# Mutating a minibinder against region 4 of sigma-70

The target was region 4 of sigma-70 from Eubacteriales.

Target sequence: MKREEVINLSEEWLKSVPDLKKRIRLIDVALKKDSYDKGMIEKLQHEKDKLNKKLSRIIKAIGTLEEENQKIICYRYFEGLTYKEIALRVHAGERTVYRRIQNKLLLQVGRIMFGFEDEFWRIFIED

Starting binder sequence: MSSSSSSEDEKDKKLAREHIEALIKEFEEDDPEVFERFTKELREARTKKELFALIYRVVREMLS

The two are predicted to dock like this:
């Protein structure tokens, strides 16, 4: 797997979080109505469990980062801030923020989300 | 010119197979047809390059 492929997949995973949360909320609303038969309730609960597994994997990966870098990821992908807006908040240059996300943070998050151990990472992803 | 490379390739392939097994196991309960497909692909993969390509496909399927 190439380094760029890990970066792109990590970005896709992070961008999916708002949709995952929305879908979970919609299932919770449906389950609260308590108007479905047992088979439909089981299908809804199963789908919710699958979505929670994906979300938990993403959140766990972000949680392994240093606090400042967790904020940068959340600013970019969950709050939708531009690189310029993030740079102002963290007192850095815009290009520095861009390079940190693209060349460091997306790889670090991807390594955890995709379950790459240190030895495996060196073998697959190093230039 | 690569005898030591051959021994490291086998170590690399072992690590890749273990990683892929862990990833595809996540489909076993939720998507058993996907699990069976990737299990077959893992069994048939022989080269390090084939295993690396399989990892990419599995991770992409996990996002779907």
């Amino acid at each position: 797997m190439k380094r760029e492929e890990v970066i792109n997949l990590s970005e896709e995973w992070l961008k999916s979080v708002p949709d995952l949360k929305k879908r979970i909320r919609l299932i919770d609303v449906a389950l609260k109505k308590d108007s479905y038969d047992k088979g439909m309730i089981e299908k809804l609960q199963h789908e919710k469990d699958k979505l929670n597994k994906k979300l938990s994997r993403i959140i766990k990966a972000i949680g392994t980062l240093e606090e400042e870098n967790q904020k940068i990821i959340c600013y970019r992908y969950f709050e939708g801030l531009t690189y310029k807006e993030i740079a102002l908040r963290v007192h850095a240059g815009e290009r520095t923020v861009y390079r940190r996300i693209q060349n460091k943070l997306l790889l670090q998050v991807g390594r955890i989300m995709f379950g790459f151990e240190d030895e495996f990472w060196r073998i697959f992803i190093e230039d | 010119m690569s005898s030591s490379s051959s021994s490291e390739d086998e170590k690399d392939k072992k690590l890749a197979r273990e990683h892929i097994e862990a990833l595809i196991k996540e489909f076993e309960e939720d998507d058993p047809e996907v699990f069976e497909r990737f299990t077959k692909e893992l069994r048939e993969a022989r080269t390090k390059k084939e295993l690396f390509a399989l990892i990419y496909r599995v991770v992409r399927e996990m996002l779907s």

All structures and outcomes described here were computed, by predicting each complex and assessing its interface, and none was measured.

## Isoleucine in place of Val59

With isoleucine in place of Val59, in the binder's third helix, the design was predicted to bind far better than the starting sequence. Valine had rested against target Leu9 and Phe114. Isoleucine, larger by one carbon, kept both and also reached target Met1 and Trp13. Elsewhere, binder Phe52 gained contacts while binder Asp12, Ala16 and Ile55 lost some. The extra carbon probably filled this hydrophobic patch more completely, and the design became the baseline.

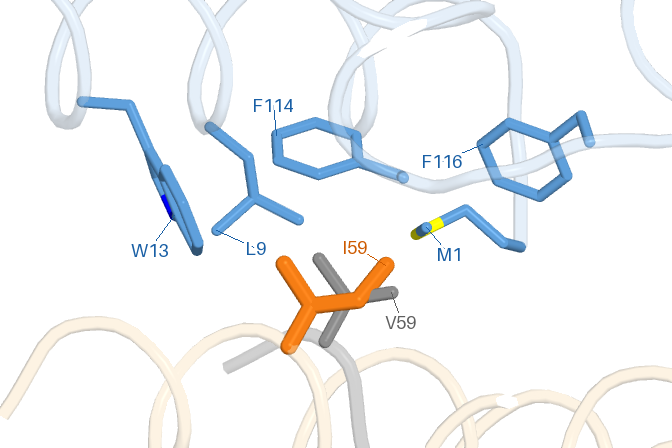
Isoleucine (orange) in place of Val59 (gray), with target Met1, Leu9, Trp13, Phe114 and Phe116 in blue. These views use one predicted model apiece and draw its polar contacts as dashes; the text counts only contacts that most of the models share.

## Arginine in place of Lys11

Arginine in place of Lys11, in the first helix, was expected to help. Lysine had formed a salt bridge with target Glu119, whereas arginine lay against target Ile123. Both side chains are positive, but arginine is longer and ends in a flat group that can cover nonpolar surface, which may explain the gain. The mutation was carried forward.

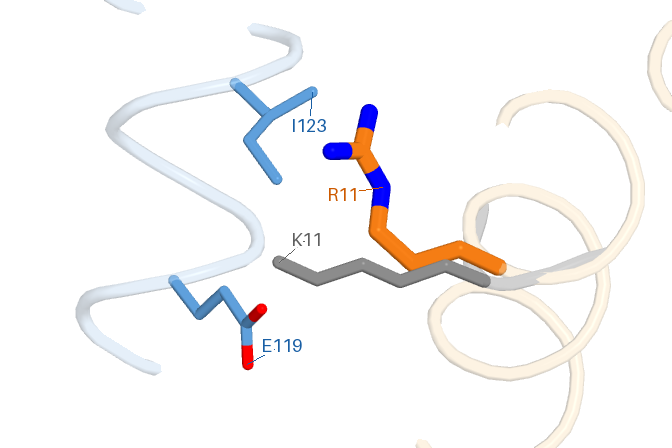
Arginine in place of Lys11, with target Glu119 and Ile123.

## Phenylalanine in place of Ile55

Phenylalanine in place of Ile55, in the third helix, gave a design predicted to bind far worse. Isoleucine had touched target Met1 and Phe120, and the ring gave up both for target Phe116. Binder Leu15, Phe52 and Leu63 also lost contacts, suggesting that the rigid ring disturbed the fit well beyond its own position. The baseline kept isoleucine.

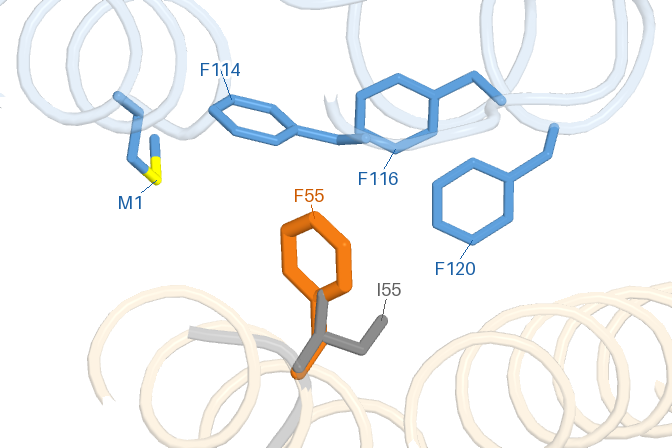
Phenylalanine in place of Ile55, with target Met1, Phe114, Phe116 and Phe120.

## Methionine in place of Ile55

Methionine in place of Ile55 was expected to make little difference. It preserved the contacts with target Met1 and Phe120 and added target Phe116. A flexible hydrophobic chain apparently fitted where the ring had not, but the wider reach brought no clear benefit, and the mutation was not kept.

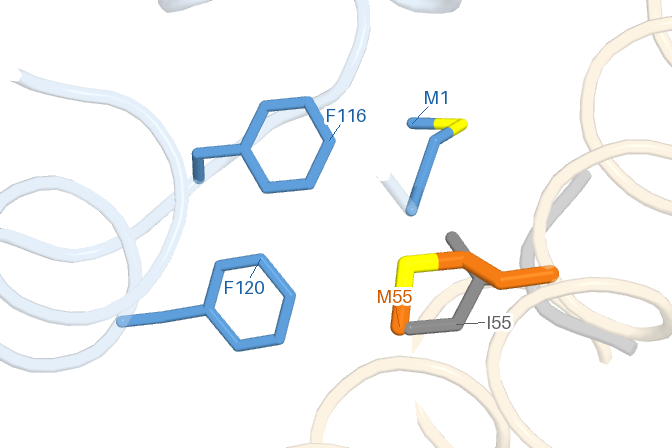
Methionine in place of Ile55, with target Met1, Phe116 and Phe120.

## Proline in place of Ser3

Predicted binding stayed about the same with proline in place of Ser3. Neither residue made a lasting contact with the target. Proline disrupts the middle of a helix but is often tolerated at the beginning, where this one sat. Serine was retained.

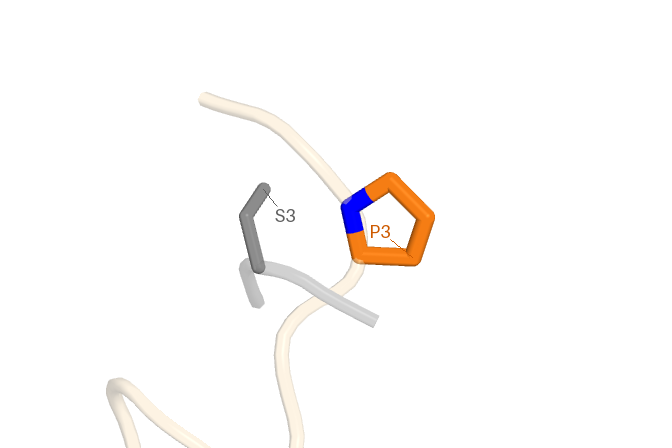
Proline in place of Ser3, with the old binder laid onto the new pose and no target residue near enough to draw.

## Asparagine in place of Asp12

Asparagine in place of Asp12, in the first helix, was expected to hurt. The mutation removed a negative charge with little change of shape, and both residues touched target Phe124. Binder Arg11 even gained a salt bridge to target Glu119, so the contacts did not explain the result. The baseline stood.

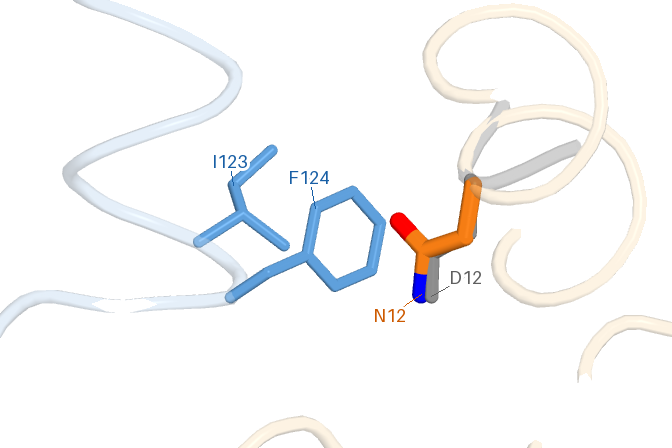
Asparagine in place of Asp12, with target Ile123 and Phe124.

## Glutamine in place of Asp31

The design with glutamine in place of Asp31, in a binder loop, was predicted to bind worse. Aspartate had formed a salt bridge with target Lys50. Neutral glutamine still touched that lysine but could not pair with its charge, the likeliest cause of the decline. Binder Leu63 also lost touch with target Ser16, and the mutation was dropped.

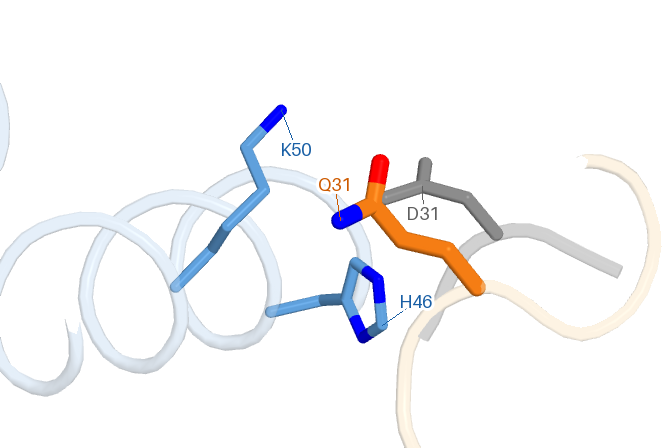
Glutamine in place of Asp31, with target His46 and Lys50.

## Leucine in place of Phe52 and valine in place of Tyr56

Leucine in place of Phe52 and valine in place of Tyr56, both in the third helix, were together expected to help. Leucine met the same target residues as phenylalanine had: Met1, Phe120 and Phe124. Valine held on to target Met1 and Leu9 but gave up Glu5.

Meanwhile, binder Lys48 reached target Phe124, and binder Ile59 gained a backbone hydrogen bond to target Trp13. Smaller aliphatic side chains may have let the helix settle more snugly than the aromatic rings had, although neither mutation could be credited alone. Both entered the baseline.

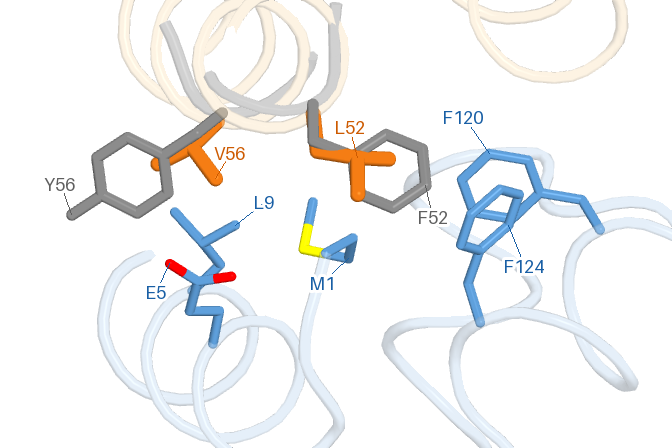
Leucine in place of Phe52 and valine in place of Tyr56, with target Met1, Glu5, Leu9, Phe120 and Phe124.

## Valine in place of Ile59

With valine in place of Ile59, restoring the starting residue, the design was predicted to bind worse. Valine kept the contacts with target Leu9, Trp13 and Phe114 and the backbone hydrogen bond, while binder Arg11 left target Ile123. Isoleucine had now been favored in two backgrounds and stayed. Since valine had the same partners here, the advantage probably lay in how fully the space was filled.

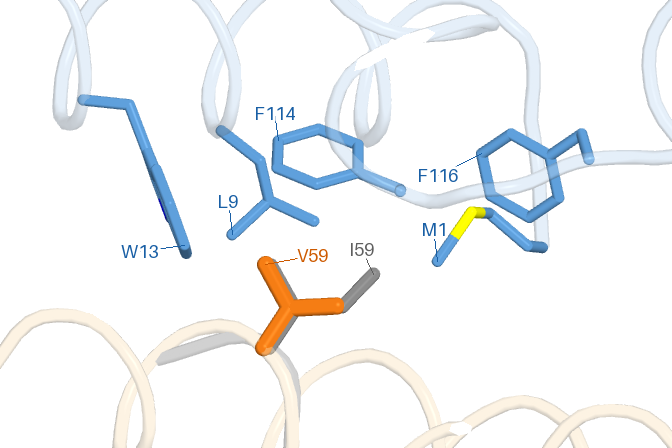
Valine in place of Ile59, with target Met1, Leu9, Trp13, Phe114 and Phe116.

## Leucine in place of Met62

Leucine in place of Met62, late in the third helix, was expected neither to help nor to hurt. Each leaned on target Trp13, whose broad ring seemed to accept either medium-sized hydrophobic chain. Methionine remained in the baseline.

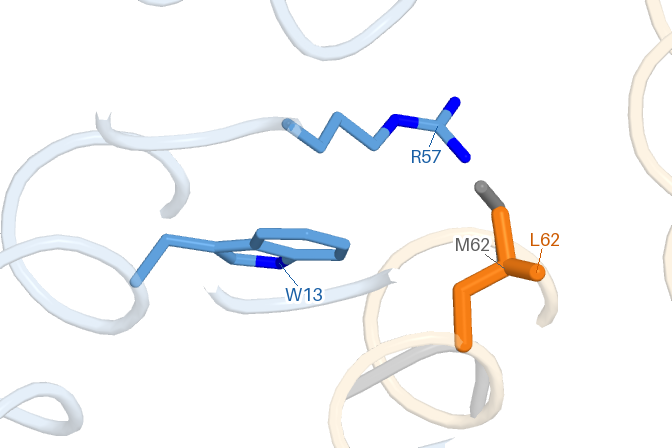
Leucine in place of Met62, with target Trp13 and Arg57.

## Valine in place of Leu15 and glutamine in place of Ser64

A design combining valine in place of Leu15 with glutamine in place of Ser64 was predicted to bind about as well as the baseline. In the first helix, valine stayed against target Glu119 and traded Phe124 for Phe120 and Ile123, while binder Asp12 and Ala16 gained contacts. At the binder's C terminus, glutamine kept serine's hydrogen bond to target Lys54, which used the backbone and so needed no particular side chain. Neither mutation was adopted.

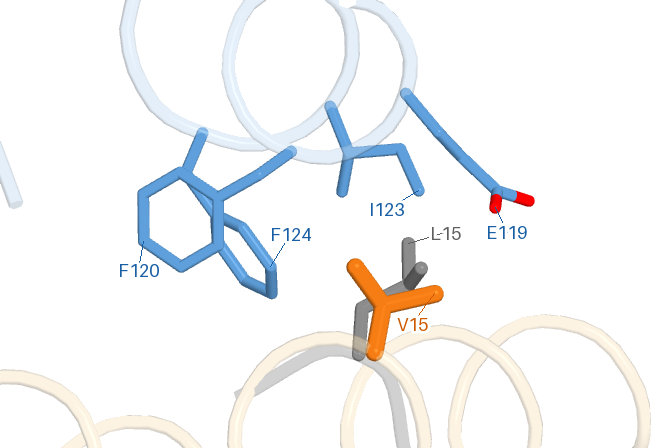
Valine in place of Leu15, with target Glu119, Phe120, Ile123 and Phe124.

## Glycine in place of Asp12

Glycine in place of Asp12 left predicted binding roughly unchanged. Lacking a side chain, it only grazed target Phe124. Binder Arg11 switched from target Ile123 to a salt bridge with Glu119, and binder Leu15 picked up target Phe120. The aspartate thus seemed dispensable, making charge loss alone a poor explanation for the earlier asparagine result. The baseline did not change.

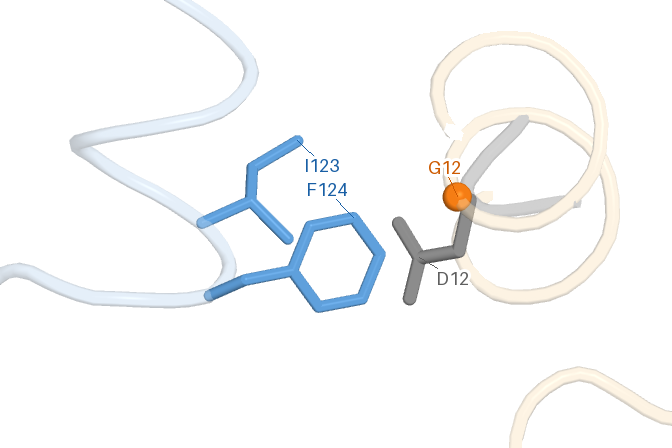
Glycine in place of Asp12, with target Ile123 and Phe124.

## Asparagine in place of Asp12 and phenylalanine in place of Leu63

Asparagine in place of Asp12, together with phenylalanine in place of Leu63, was expected to hurt greatly. Asparagine touched target Ile123 as well as Phe124. At the end of the third helix, phenylalanine kept leucine's contacts with target Glu12, Trp13, Ser16 and Lys54.

The losses lay elsewhere: binder Val56 left target Leu9, binder Ile59 lost its hydrogen bond to target Trp13, and binder Arg11 exchanged target Ile123 for Glu119. The bulkier ring may have shifted the helix, but asparagine had been unfavorable on an earlier baseline, so the blame could not be divided. Both were discarded.

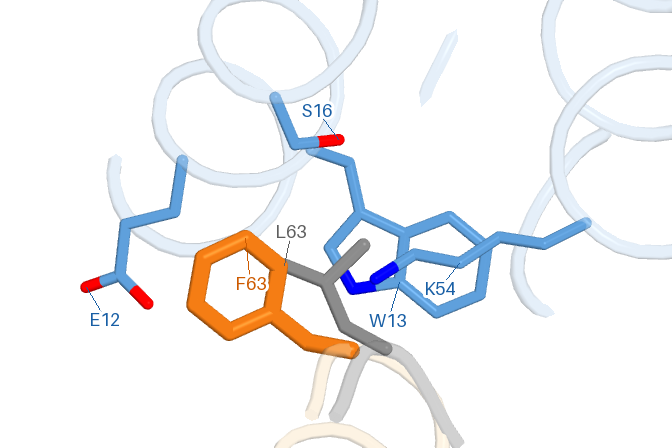
Phenylalanine in place of Leu63, with target Glu12, Trp13, Ser16 and Lys54.

## Histidine in place of Leu63

With histidine in place of Leu63, the design was predicted to bind worse. Histidine stayed on target Trp13 and added packing and another hydrogen bond with Lys54, but left Glu12 and Ser16. Binder Leu52 lost target Phe120, and the hydrogen bond from binder Ile59 to target Trp13 disappeared. The new polar contact apparently could not make up for leucine's fit, and leucine was kept.

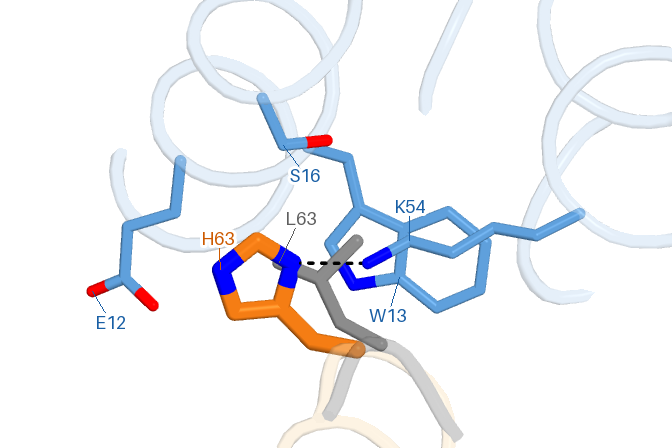
Histidine in place of Leu63, with target Glu12, Trp13, Ser16 and Lys54.

## Lysine in place of Leu15 and tryptophan in place of Leu23

Lysine in place of Leu15 and tryptophan in place of Leu23, both in the first helix, produced a design predicted to bind far worse. Lysine formed salt bridges with target Glu117 and Glu119 but lost leucine's contact with Phe124. Where binder Leu23 had only brushed target Phe114, tryptophan hydrogen-bonded to that residue's backbone and pressed against both it and Phe116.

Other contacts came and went, with binder Leu52 losing target Phe120. Placing a charge beside hydrophobic surface, or making room for a large ring, may have cost more than the new bonds returned. Neither mutation was tested alone or carried forward.

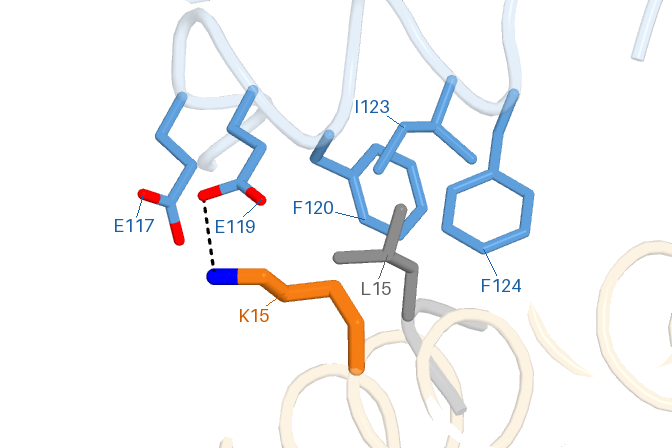
Lysine in place of Leu15, with target Glu117, Glu119, Phe120, Ile123 and Phe124.

## Tryptophan in place of Ala16

Tryptophan in place of Ala16, in the first helix, was expected to hurt. Alanine had scarcely reached target Phe120, whereas tryptophan met target Lys2, Phe120 and Phe124. However, binder Asp12 and Lys48 both lost target Phe124, binder Arg11 lost target Ile123, and Asp12 ended up near the like charge of target Asp127. The large ring probably made its contacts at its neighbors' expense, and alanine stayed.

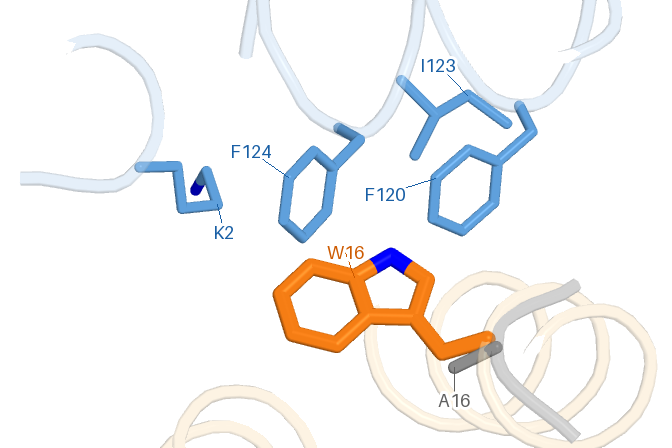
Tryptophan in place of Ala16, with target Lys2, Phe120, Ile123 and Phe124.

## Phenylalanine in place of Val56 and tyrosine in place of Met62

With phenylalanine in place of Val56 and tyrosine in place of Met62, the design was predicted to bind far worse. Phenylalanine kept target Leu9 but exchanged Met1 for Glu5 and Val6. Tyrosine remained on target Trp13 and added a backbone hydrogen bond to Lys54. Although the first helix gained some contacts, binder Arg11 lost target Ile123, and binder Leu52 lost target Met1 and Phe120. One or both rings may have unseated the third helix, and the pair was not kept.

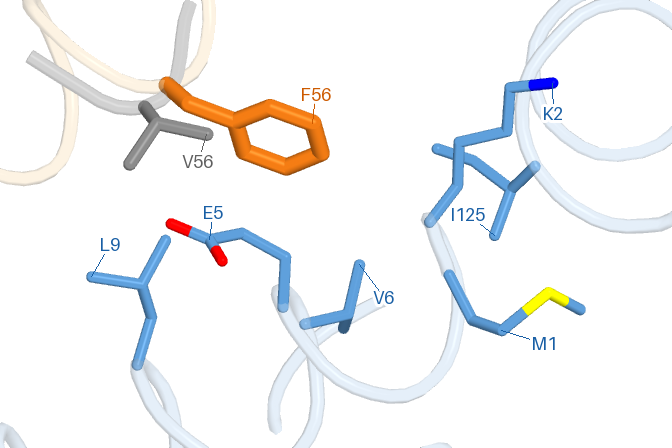
Phenylalanine in place of Val56, with target Met1, Lys2, Glu5, Val6, Leu9 and Ile125.

## The resulting design

The best design carried isoleucine in place of Val59, arginine in place of Lys11, leucine in place of Phe52 and valine in place of Tyr56. It was predicted to bind far better than the starting binder, and its interface was modelled with confidence.

Final binder sequence: MSSSSSSEDERDKKLAREHIEALIKEFEEDDPEVFERFTKELREARTKKELLALIVRVIREMLS

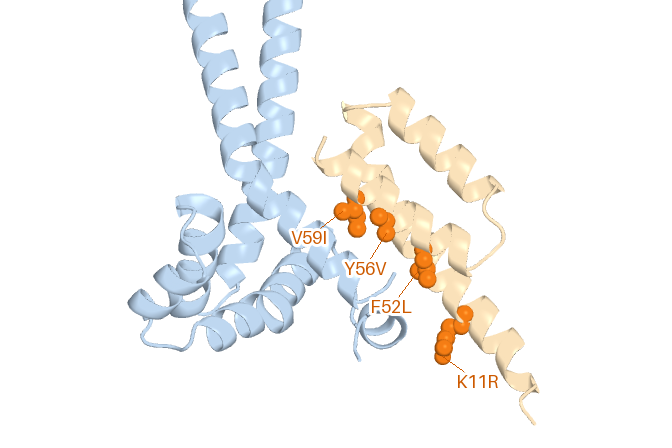
The whole final complex, with the target in pale blue, the binder in pale orange and the side chains that differ from the start as orange spheres.

## What this target wants from a binder

The predictions favored aliphatic side chains along the binder's third helix, facing target Met1, Leu9, Trp13, Phe114, Phe120 and Phe124. Isoleucine at binder position 59 had the clearest support, alongside the pairing of Leu52 with Val56 and leucine at 63. Position 55 accepted isoleucine or methionine, and position 62 methionine or leucine.

Around this core, the predictions preferred arginine to lysine at binder position 11, alanine to tryptophan at 16, and a negative charge at 31 opposite target Lys50. Binder His19 lay against target Phe116 and Phe120, and binder Glu26 and Asp30 paired with target Arg57 and Lys53, though no mutation tested their importance.

The main thing to avoid was added aromatic bulk. Every design that introduced an aromatic ring, at binder position 16, 23, 55, 56, 62 or 63, was predicted to bind worse, although several carried a second mutation. Asparagine at 12 was also disfavored. Extra salt bridges and hydrogen bonds did not guarantee better predicted binding, which seemed to depend more on a well-fitted hydrophobic face.